The surface this binder covers is largely helical, with patches of alanine, leucine and isoleucine, an arginine among them, and acidic side chains scattered around. It belongs to a YjjG-family noncanonical pyrimidine nucleotidase from Caldithrix sp., and the binder is a helical miniprotein of 84 residues. Every structure and binding outcome here comes from computation, and none has been measured.

Target sequence: MSLKDIKTIFFDLDNTLFDHMRAEQTTLKLLLDSRPELFARVNRADFLQTYDKNNTMLWRRMAKGEVSPAELRVLRFKMTFEALNLTPVDYAIFSAKYLEIYLEQTFIVANAVEMLDYLKPKYSLGILSNGFPNVQESKLSRLNMQSYFAYKIYSEDVGVAKPYPGIFSEAANKSRSKPFETIYIGDSYENDIVGAKNFGWQAIFFNPKKTSGNNSLADFEISDLIELNSLF

Starting binder: SFFRFFLEELRKLSPEELKEIIEILKEIAKEKYEKAKNSPGGDPEYVARYYEKFYEFLKEMAEKFSKNKASKKRLIAVIILVLF

A model of the two together, with the target as the first chain:
């Protein structure tokens, strides 16, 4: 497919423009450092590995509607503490402290600003993200990215999430662009690429870790956002 | 940042006002659950289950807070966990 007809480019936010992985890792480090009495005898690598296992499993359950975000945020710490026989804490308060630190993080995915600067004068840009408007707007504000995007679509405003067509339909309606004029860029094959392609958009899979798998639906795959400056 | 502003505003509220916010959030989750359950298009079952879990979480927390005096810090934490 040719990109010559594209007028509107939608981006995922987390791990596409905002470096969520680095923000989370930094937050966990600061959180553990803030409570040395709880973690003095715990191998930090063991904590992080156990947390990641629990967090990954809970995200899969949340994607199926089996657990809420609030439950996930509490349970990932509770399960990690229990698995490591750590002294219990108030997991709601502990999780809120995690969020307080996390929401201060300002890590930008490599080359995102240079890429956005290149695309902004040529295309209408939008955000299409699973999440809450207040959380995702806070990220854009902290990154000084709000002014790049004419359209901002969040699953909790719409009442439907990626990969389902309703959120893409809302984005198409707000941008007034036709499927052949629209491309989606995201880092999740299942939510971003399958979702966009099933709706009839073009899609670019952002795969910086170069994970292998069935990626046949994507129109393009990139590992660095600066590659968009060559494609467009 | 909006989060810092929001957190500071919550810290100004009384425990009773914070409990009232939790009740409002619970009712909003219930309304979104009912709306999603009956919504045409998309995947209404997924969205309905998503909001049902928020409602169940908030209901459980509200019941705990009615049985025990909850610290202001814990009330704020529950609100933060639901909204962020």
């Amino acid at each position: 497919m040719s990109l010559k007809d594209i007028k509107t480019i939608f981006f995922d936010l987390d791990n596409t423009l905002f470096d969520h992985m680095r923000a989370e890792q930094t937050t966990l480090k600061l959180l553990l450092d803030s409570r040395p009495e709880l973690f003095a005898r715990v191998n930090r690598a063991d904590f992080l590995q156990t947390y990641d296992k629990n967090n990954t499993m809970l995200w899969r359950r949340m994607a199926k509607g089996e657990v809420s975000p609030a439950e996930l945020r509490v349970l990932r710490f509770k399960m990690t503490f229990e698995a490591l026989n750590l002294t219990p804490v108030d997991y709601a308060i502990f999780s809120a402290k995690y969020l307080e630190i996390y929401l201060e993080q300002t890590f930008i995915v490599a080359n995102a600003v240079e890429m956005l600067d290149y695309l902004k004068p040529k295309y209408s840009l939008g955000i299409l993200s699973n999440g809450f408007p207040n959380v995702q707007e806070s990220k854009l504000s902290r990154l000084n990215m709000q002014s790049y995007f004419a359209y901002k679509i969040y699953s909790e405003d719409v009442g439907v999430a990626k990969p389902y067509p309703g959120i893409f339909s809302e984005a198409a309606n707000k941008s007034r662009s036709k499927p052949f004029e629209t491309i989606y860029i995201g880092d999740s094959y299942e939510n971003d690429i399958v979702g966009a392609k099933n709706f009839g958009w073009q899609a670019i899979f952002f795969n910086p870790k170069k994970t292998s798998g069935n990626n046949s639906l994507a129109d393009f795959e990139i590992s660095d956002l600066i590659e968009l400056n060559s494609l467009f | 940042s909006f989060f810092r502003f929001f957190l500071e505003e919550l810290r100004k509220l009384s425990p009773e006002e914070l409990k009232e916010i939790i009740e409002i959030l619970k009712e909003i989750a219930k309304e979104k659950y009912e709306k999603a359950k009956n919504s045409p298009g998309g995947d209404p079952e997924y969205v309905a289950r998503y909001y049902e879990k928020f409602y169940e979480f908030l209901k459980e927390m509200a019941e705990k807070f009615s049985k025990n005096k909850a610290s202001k810090k814990r009330l704020i934490a529950v609100i933060i966990l639901v909204l962020f």

At the outset, the binder's first helix lies against target Glu100, Leu103 and Glu104. Its third helix follows the target from Ala63 to Glu71, and its fourth helix and C-terminus meet target Arg73, Asn134 and the stretch from Asp90 to Leu99. Each variant is built on and compared with the best design so far, which I call the reference.

After R11N and V82L, the binder is predicted to hold the target more loosely than the reference does. Asn11 cannot keep the arginine's salt bridge to target Glu100, and binder Arg4 also lets go of target Glu104. Val82 only grazes target Ala70, and Leu82 finds no stable partner. The lost charge pairs are a plausible cause, though the swaps are not separated. Neither is kept.

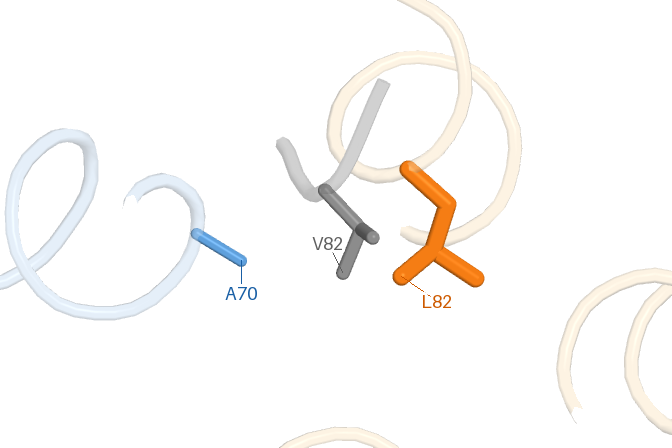
V82L near target Ala70, with the old side chain in gray, the new in orange and target residues in blue. The close-ups each come from a single predicted structure, whose polar contacts are dashed; the text follows the consensus of the predictions, so the two can differ.

The sequence containing Y50S and K53R binds more tightly in the prediction. Ser50 gives up the tyrosine's packing against target Pro69 and Glu156, along with its hydrogen bond to the latter. Arg53 still lies along target Glu66 to Ser68, and its longer side chain adds a salt bridge to Glu71. That bridge may outweigh the lost ring, or the smaller serine may itself help. Both swaps enter the reference.

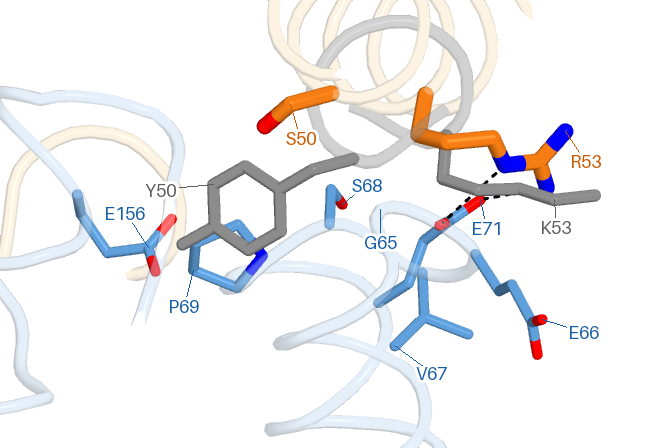
K53R and Y50S, with target Gly65 to Pro69, Glu71 and Glu156.

Predicted binding after R4A and L83F is sharply reduced. Ala4 has no charge to pair with target Glu104, so that salt bridge goes. Phe83 keeps the backbone hydrogen bond to target Asn134, which does not require a particular side chain. The bridge is the visible loss, but the added bulk at 83 may also matter, and both swaps are dropped.

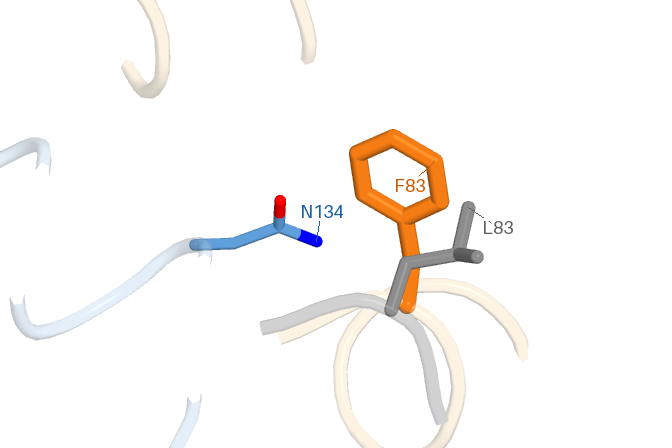
L83F beside target Asn134.

After F3L and F57L, the binder is expected to show a large loss in affinity. Leu3 still rests on target Glu100 and Leu103. Leu57, however, only brushes target Ala70, where the phenyl ring spans Ala70, Glu71 and Val74. Among other shifts, binder Arg4 loses its salt bridge while Ser1 gains a hydrogen bond to target Glu104. I suspect the uncovered patch at 57, without being able to clear Leu3. The reference stands.

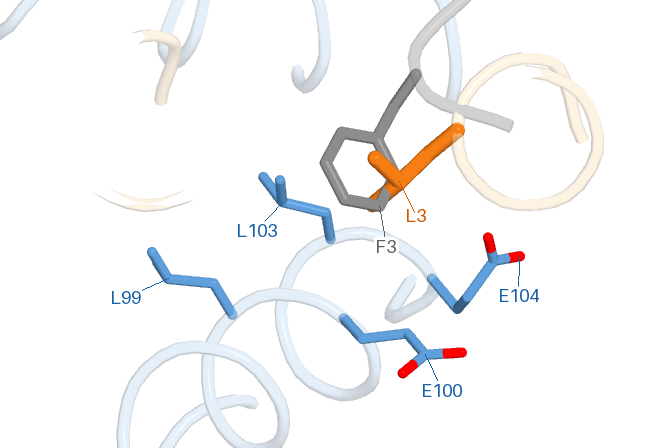
F3L among target Leu99, Glu100, Leu103 and Glu104.

The R74S variant is computed to bind better than the reference. Binder Arg74 leans on target Asp90 and Ile93 and forms a salt bridge with the aspartate, whereas Ser74 simply hydrogen bonds to Asp90. A short polar side chain may satisfy this carboxylate without the cost of ordering a long, flexible one. Ser74 is carried forward.

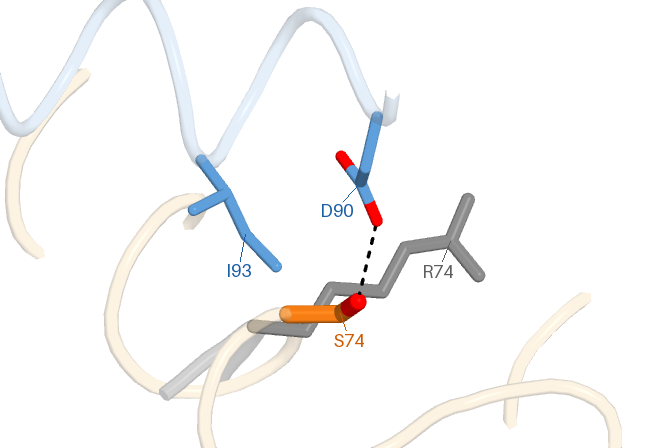
R74S with target Asp90 and Ile93.

L81M is a large predicted loss for binding. Leu81 fits against target Arg73, Ala92 and Ser95 while its backbone hydrogen bonds to Arg73. With methionine the binder cannot be placed reliably, so there are no new contacts to read. Since both residues are hydrophobic, I infer that the site depends on leucine's compact, branched shape. Leu81 stays.

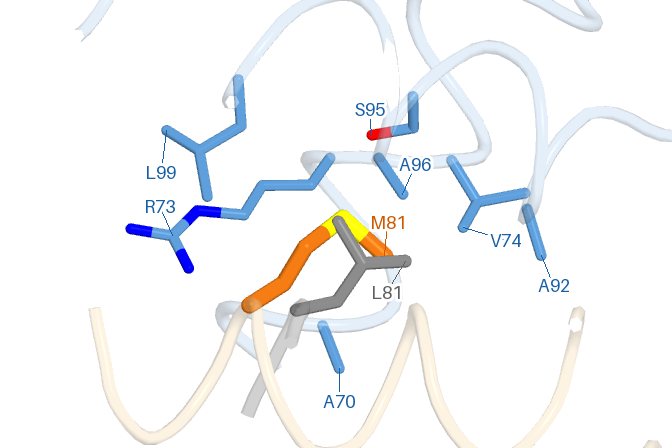
L81M amid target residues including Arg73, Ala92, Ser95 and Leu99.

With F54A and K73E, the modelled binder holds on more tightly than the reference. Ala54 retains only a glancing contact with target Ser68, where the ring covers Ser68 and Pro69. Binder Glu73 sits against target Ile93 as the lysine does. These contacts do not explain the gain, and both swaps go into the reference together.

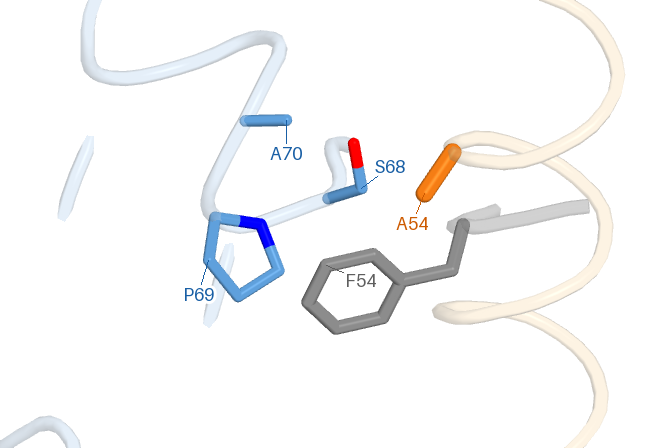
F54A next to target Ser68, Pro69 and Ala70.

The sequence containing Y46P and L83V is predicted to bind with about unchanged tightness. Tyr46 hydrogen bonds to the backbone of target Met62 and touches Met62, Ala63, Gly65 and Gly159. Pro46 meets only target Lys64, although binder Val47 picks up Gly159. Val83 preserves the backbone bond to target Asn134. With no advantage, neither swap is adopted.

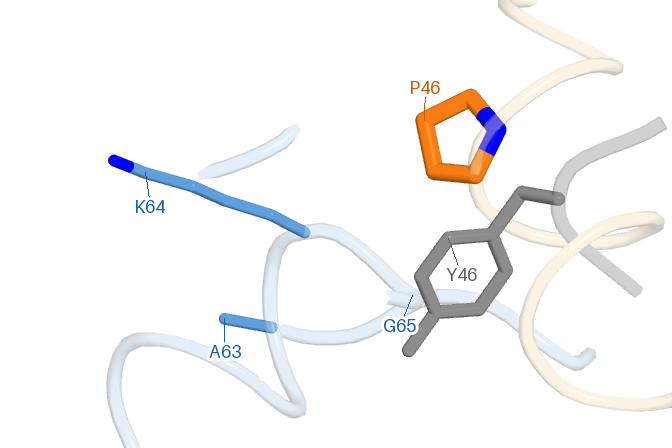
Y46P near target Ala63, Lys64 and Gly65, with the old binder laid onto the new pose.

Computed binding after R4K is essentially unchanged. In the current reference, Arg4 bridges to both target Glu100 and Glu104, while Lys4 pairs with Glu104 alone. Taken with the earlier alanine variant, this suggests that a positive charge near Glu104 may be enough. The reference keeps its arginine.

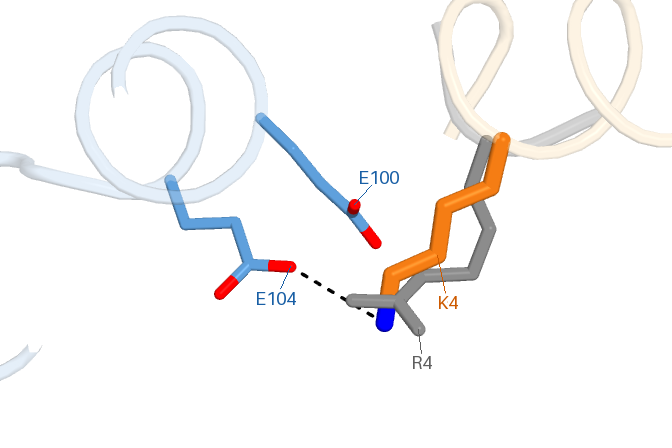
R4K with target Glu100 and Glu104.

After S1P and L81Y, the binder is expected to lose a great deal of affinity. The complex no longer has a trustworthy arrangement. In the reference, Ser1 hardly reaches target Glu104, whereas Leu81 is seated against target Arg73, Ala92 and Ser95. Given the methionine result, a bulky tyrosine at 81 is the likelier culprit, though the proline is not tested alone. Both are discarded.

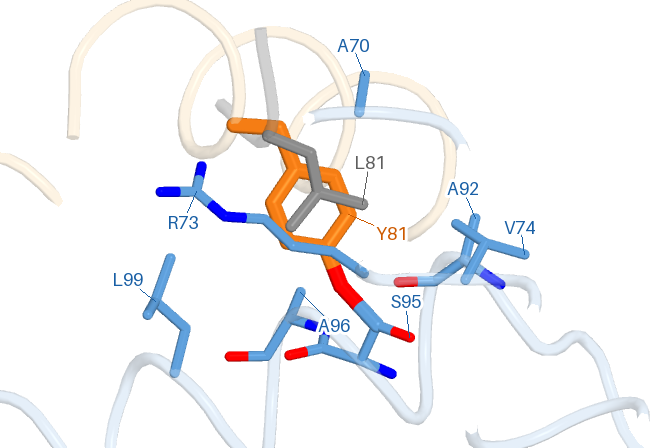
L81Y amid target residues including Arg73, Ala92, Ser95 and Ala96.

Set against the reference, the F57H variant is predicted to bind worse. His57 makes no lasting contact with target Ala70, Glu71 or Val74, and binder Arg53 loses its packing against target Glu66. This swap isolates position 57. Neither a smaller, polar ring nor the earlier leucine covers the patch, which appears to want a broad hydrophobic face. Phe57 remains.

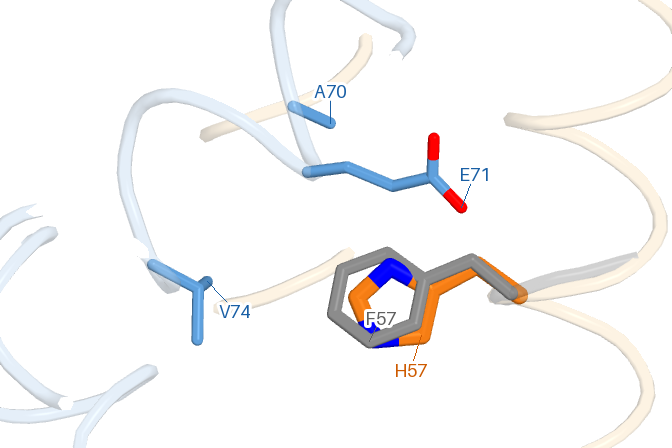
F57H facing target Ala70, Glu71 and Val74.

V47L with I80V is a loss for modelled binding. Leu47 gains contact, settling on target Val158 and Gly159 where valine only skims Gly159. At binder position 80, a faint touch on target Leu99 becomes a faint touch on Ala96. The interface offers no clear reason for the decline, and the pair is set aside.

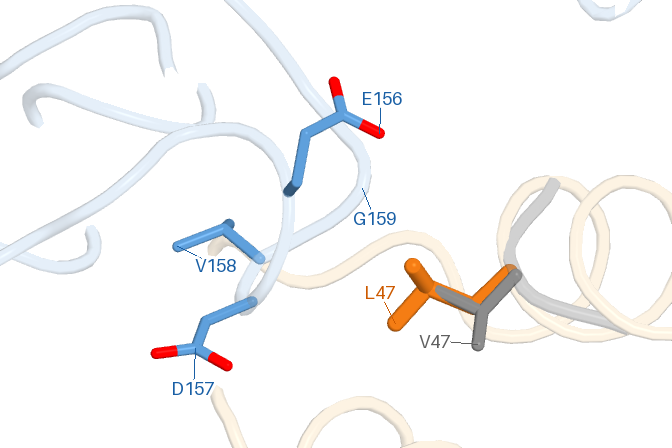
V47L alongside target Glu156 to Gly159.

After Y46P alone, the binder is predicted to hold on about as tightly as the reference. Proline again trades the tyrosine's hydrogen bond and broad packing for contact with target Lys64, and binder Phe3 slips off target Leu99. For all its contacts, the tyrosine seems to offer little net benefit over proline. The reference is unchanged.

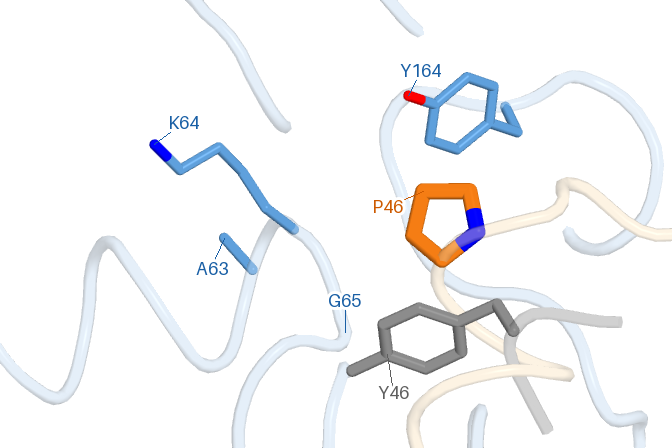
Y46P with target Ala63, Lys64, Gly65 and Tyr164, the old binder superposed on the new pose.

The sequence containing D43R and A77Q binds far more loosely in the prediction, and no dependable binding geometry emerges. In the reference, Asp43 makes a backbone-to-backbone hydrogen bond with target Val158, and Ala77 tucks its methyl group against target Ala92 and Ile93. Glutamine may be too large for that close approach, or the charge reversal may disturb the binder's loop. Neither swap is retained.

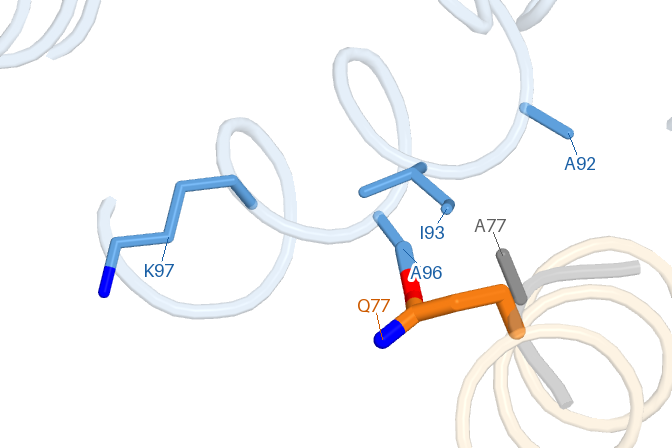
A77Q against target Ala92, Ile93, Ala96 and Lys97.

Predicted binding after K32I and F84D is greatly reduced. Ile32 forfeits the lysine's salt bridge to target Asp157. Asp84 still touches target Leu99, but a salt bridge to target Arg73 replaces the backbone hydrogen bond to that residue. The new charge pair evidently does not compensate, perhaps because a carboxylate suits the neighbouring leucine less well than a phenyl ring. The reference keeps Lys32 and Phe84.

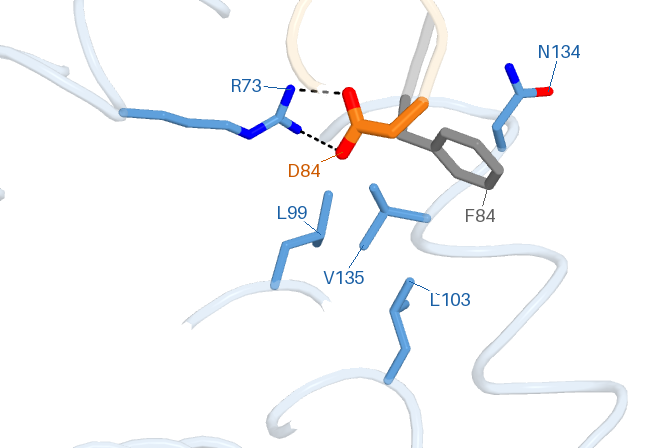
F84D with target Arg73, Leu99, Leu103, Asn134 and Val135.

After K32F and R49K, the binder is expected to show lower affinity than the reference. Lys49 makes fuller contact with target Gly65 than the arginine does, and binder Val47 gains target Gly159, but Phe32 has no persistent partner. Both variants that remove the bridge to target Asp157 fare poorly, which points to Lys32 without isolating it. These swaps are left out.

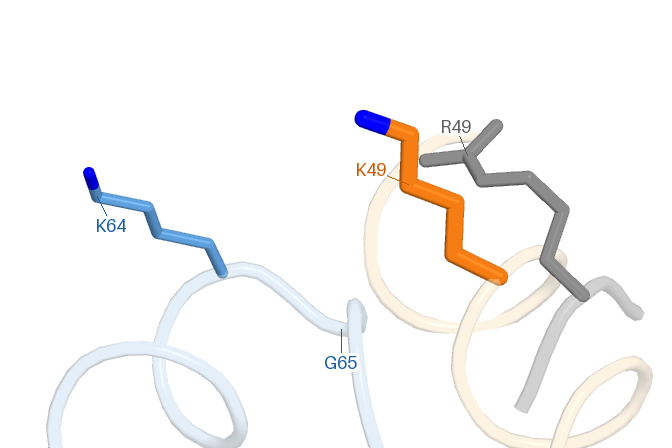
R49K near target Lys64 and Gly65, with the old binder overlaid on the new pose.

The variant with K35R and A77E is computed to bind far worse, and its position on the target becomes uncertain. In the reference, Lys35 lies against target Asp157 and forms a salt bridge with it. Arginine preserves that charge, whereas Glu77 brings both bulk and charge to the nonpolar target Ala92 and Ile93. Crowding at 77 would also fit the glutamine result, though both come with a second swap. Neither change is taken up.

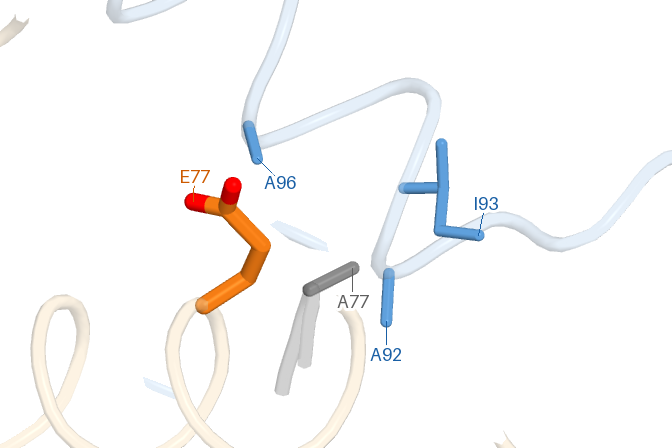
A77E against target Ala92, Ile93 and Ala96.

The best design overall therefore carries Y50S, K53R, F54A, K73E and R74S. It is predicted to bind far better than the starting binder, and its interface is modelled with confidence.

Final binder: SFFRFFLEELRKLSPEELKEIIEILKEIAKEKYEKAKNSPGGDPEYVARSYERAYEFLKEMAEKFSKNKASKESLIAVIILVLF

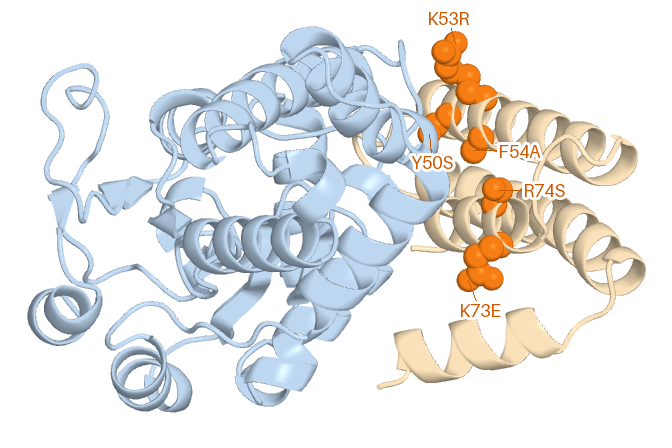
The whole final complex, with the target in pale blue, the binder in pale orange and side chains that differ from the start as orange spheres.

What the predictions favor on this target is closely fitted hydrophobic contact. The clearest cases, each tested by a single swap, are binder Leu81 against target Arg73, Ala92 and Ser95, and binder Phe57 across target Ala70, Glu71 and Val74. Paired swaps suggest keeping a small alanine at binder position 77 and, less certainly, phenylalanines at 3 and 84. The binder's C-terminal backbone adds hydrogen bonds to target Arg73 and Asn134, with leucine or valine acceptable at position 83.

Around that core, the favored designs put positive side chains opposite the target's acids: arginine or lysine at binder position 4 for Glu104, lysines at 32 and 35 for Asp157, and arginine at 53 for Glu71. Target Asp90 is the exception, better served by a serine at 74. The binder can do without its rings at 46, 50 and 54, at least in the combinations tried, so a long contact list is a poor guide to what matters. The predictions argue against reshaping Leu81, shrinking Phe57, enlarging Ala77, putting an acid at 84, or removing the positive charge at 4 or 32.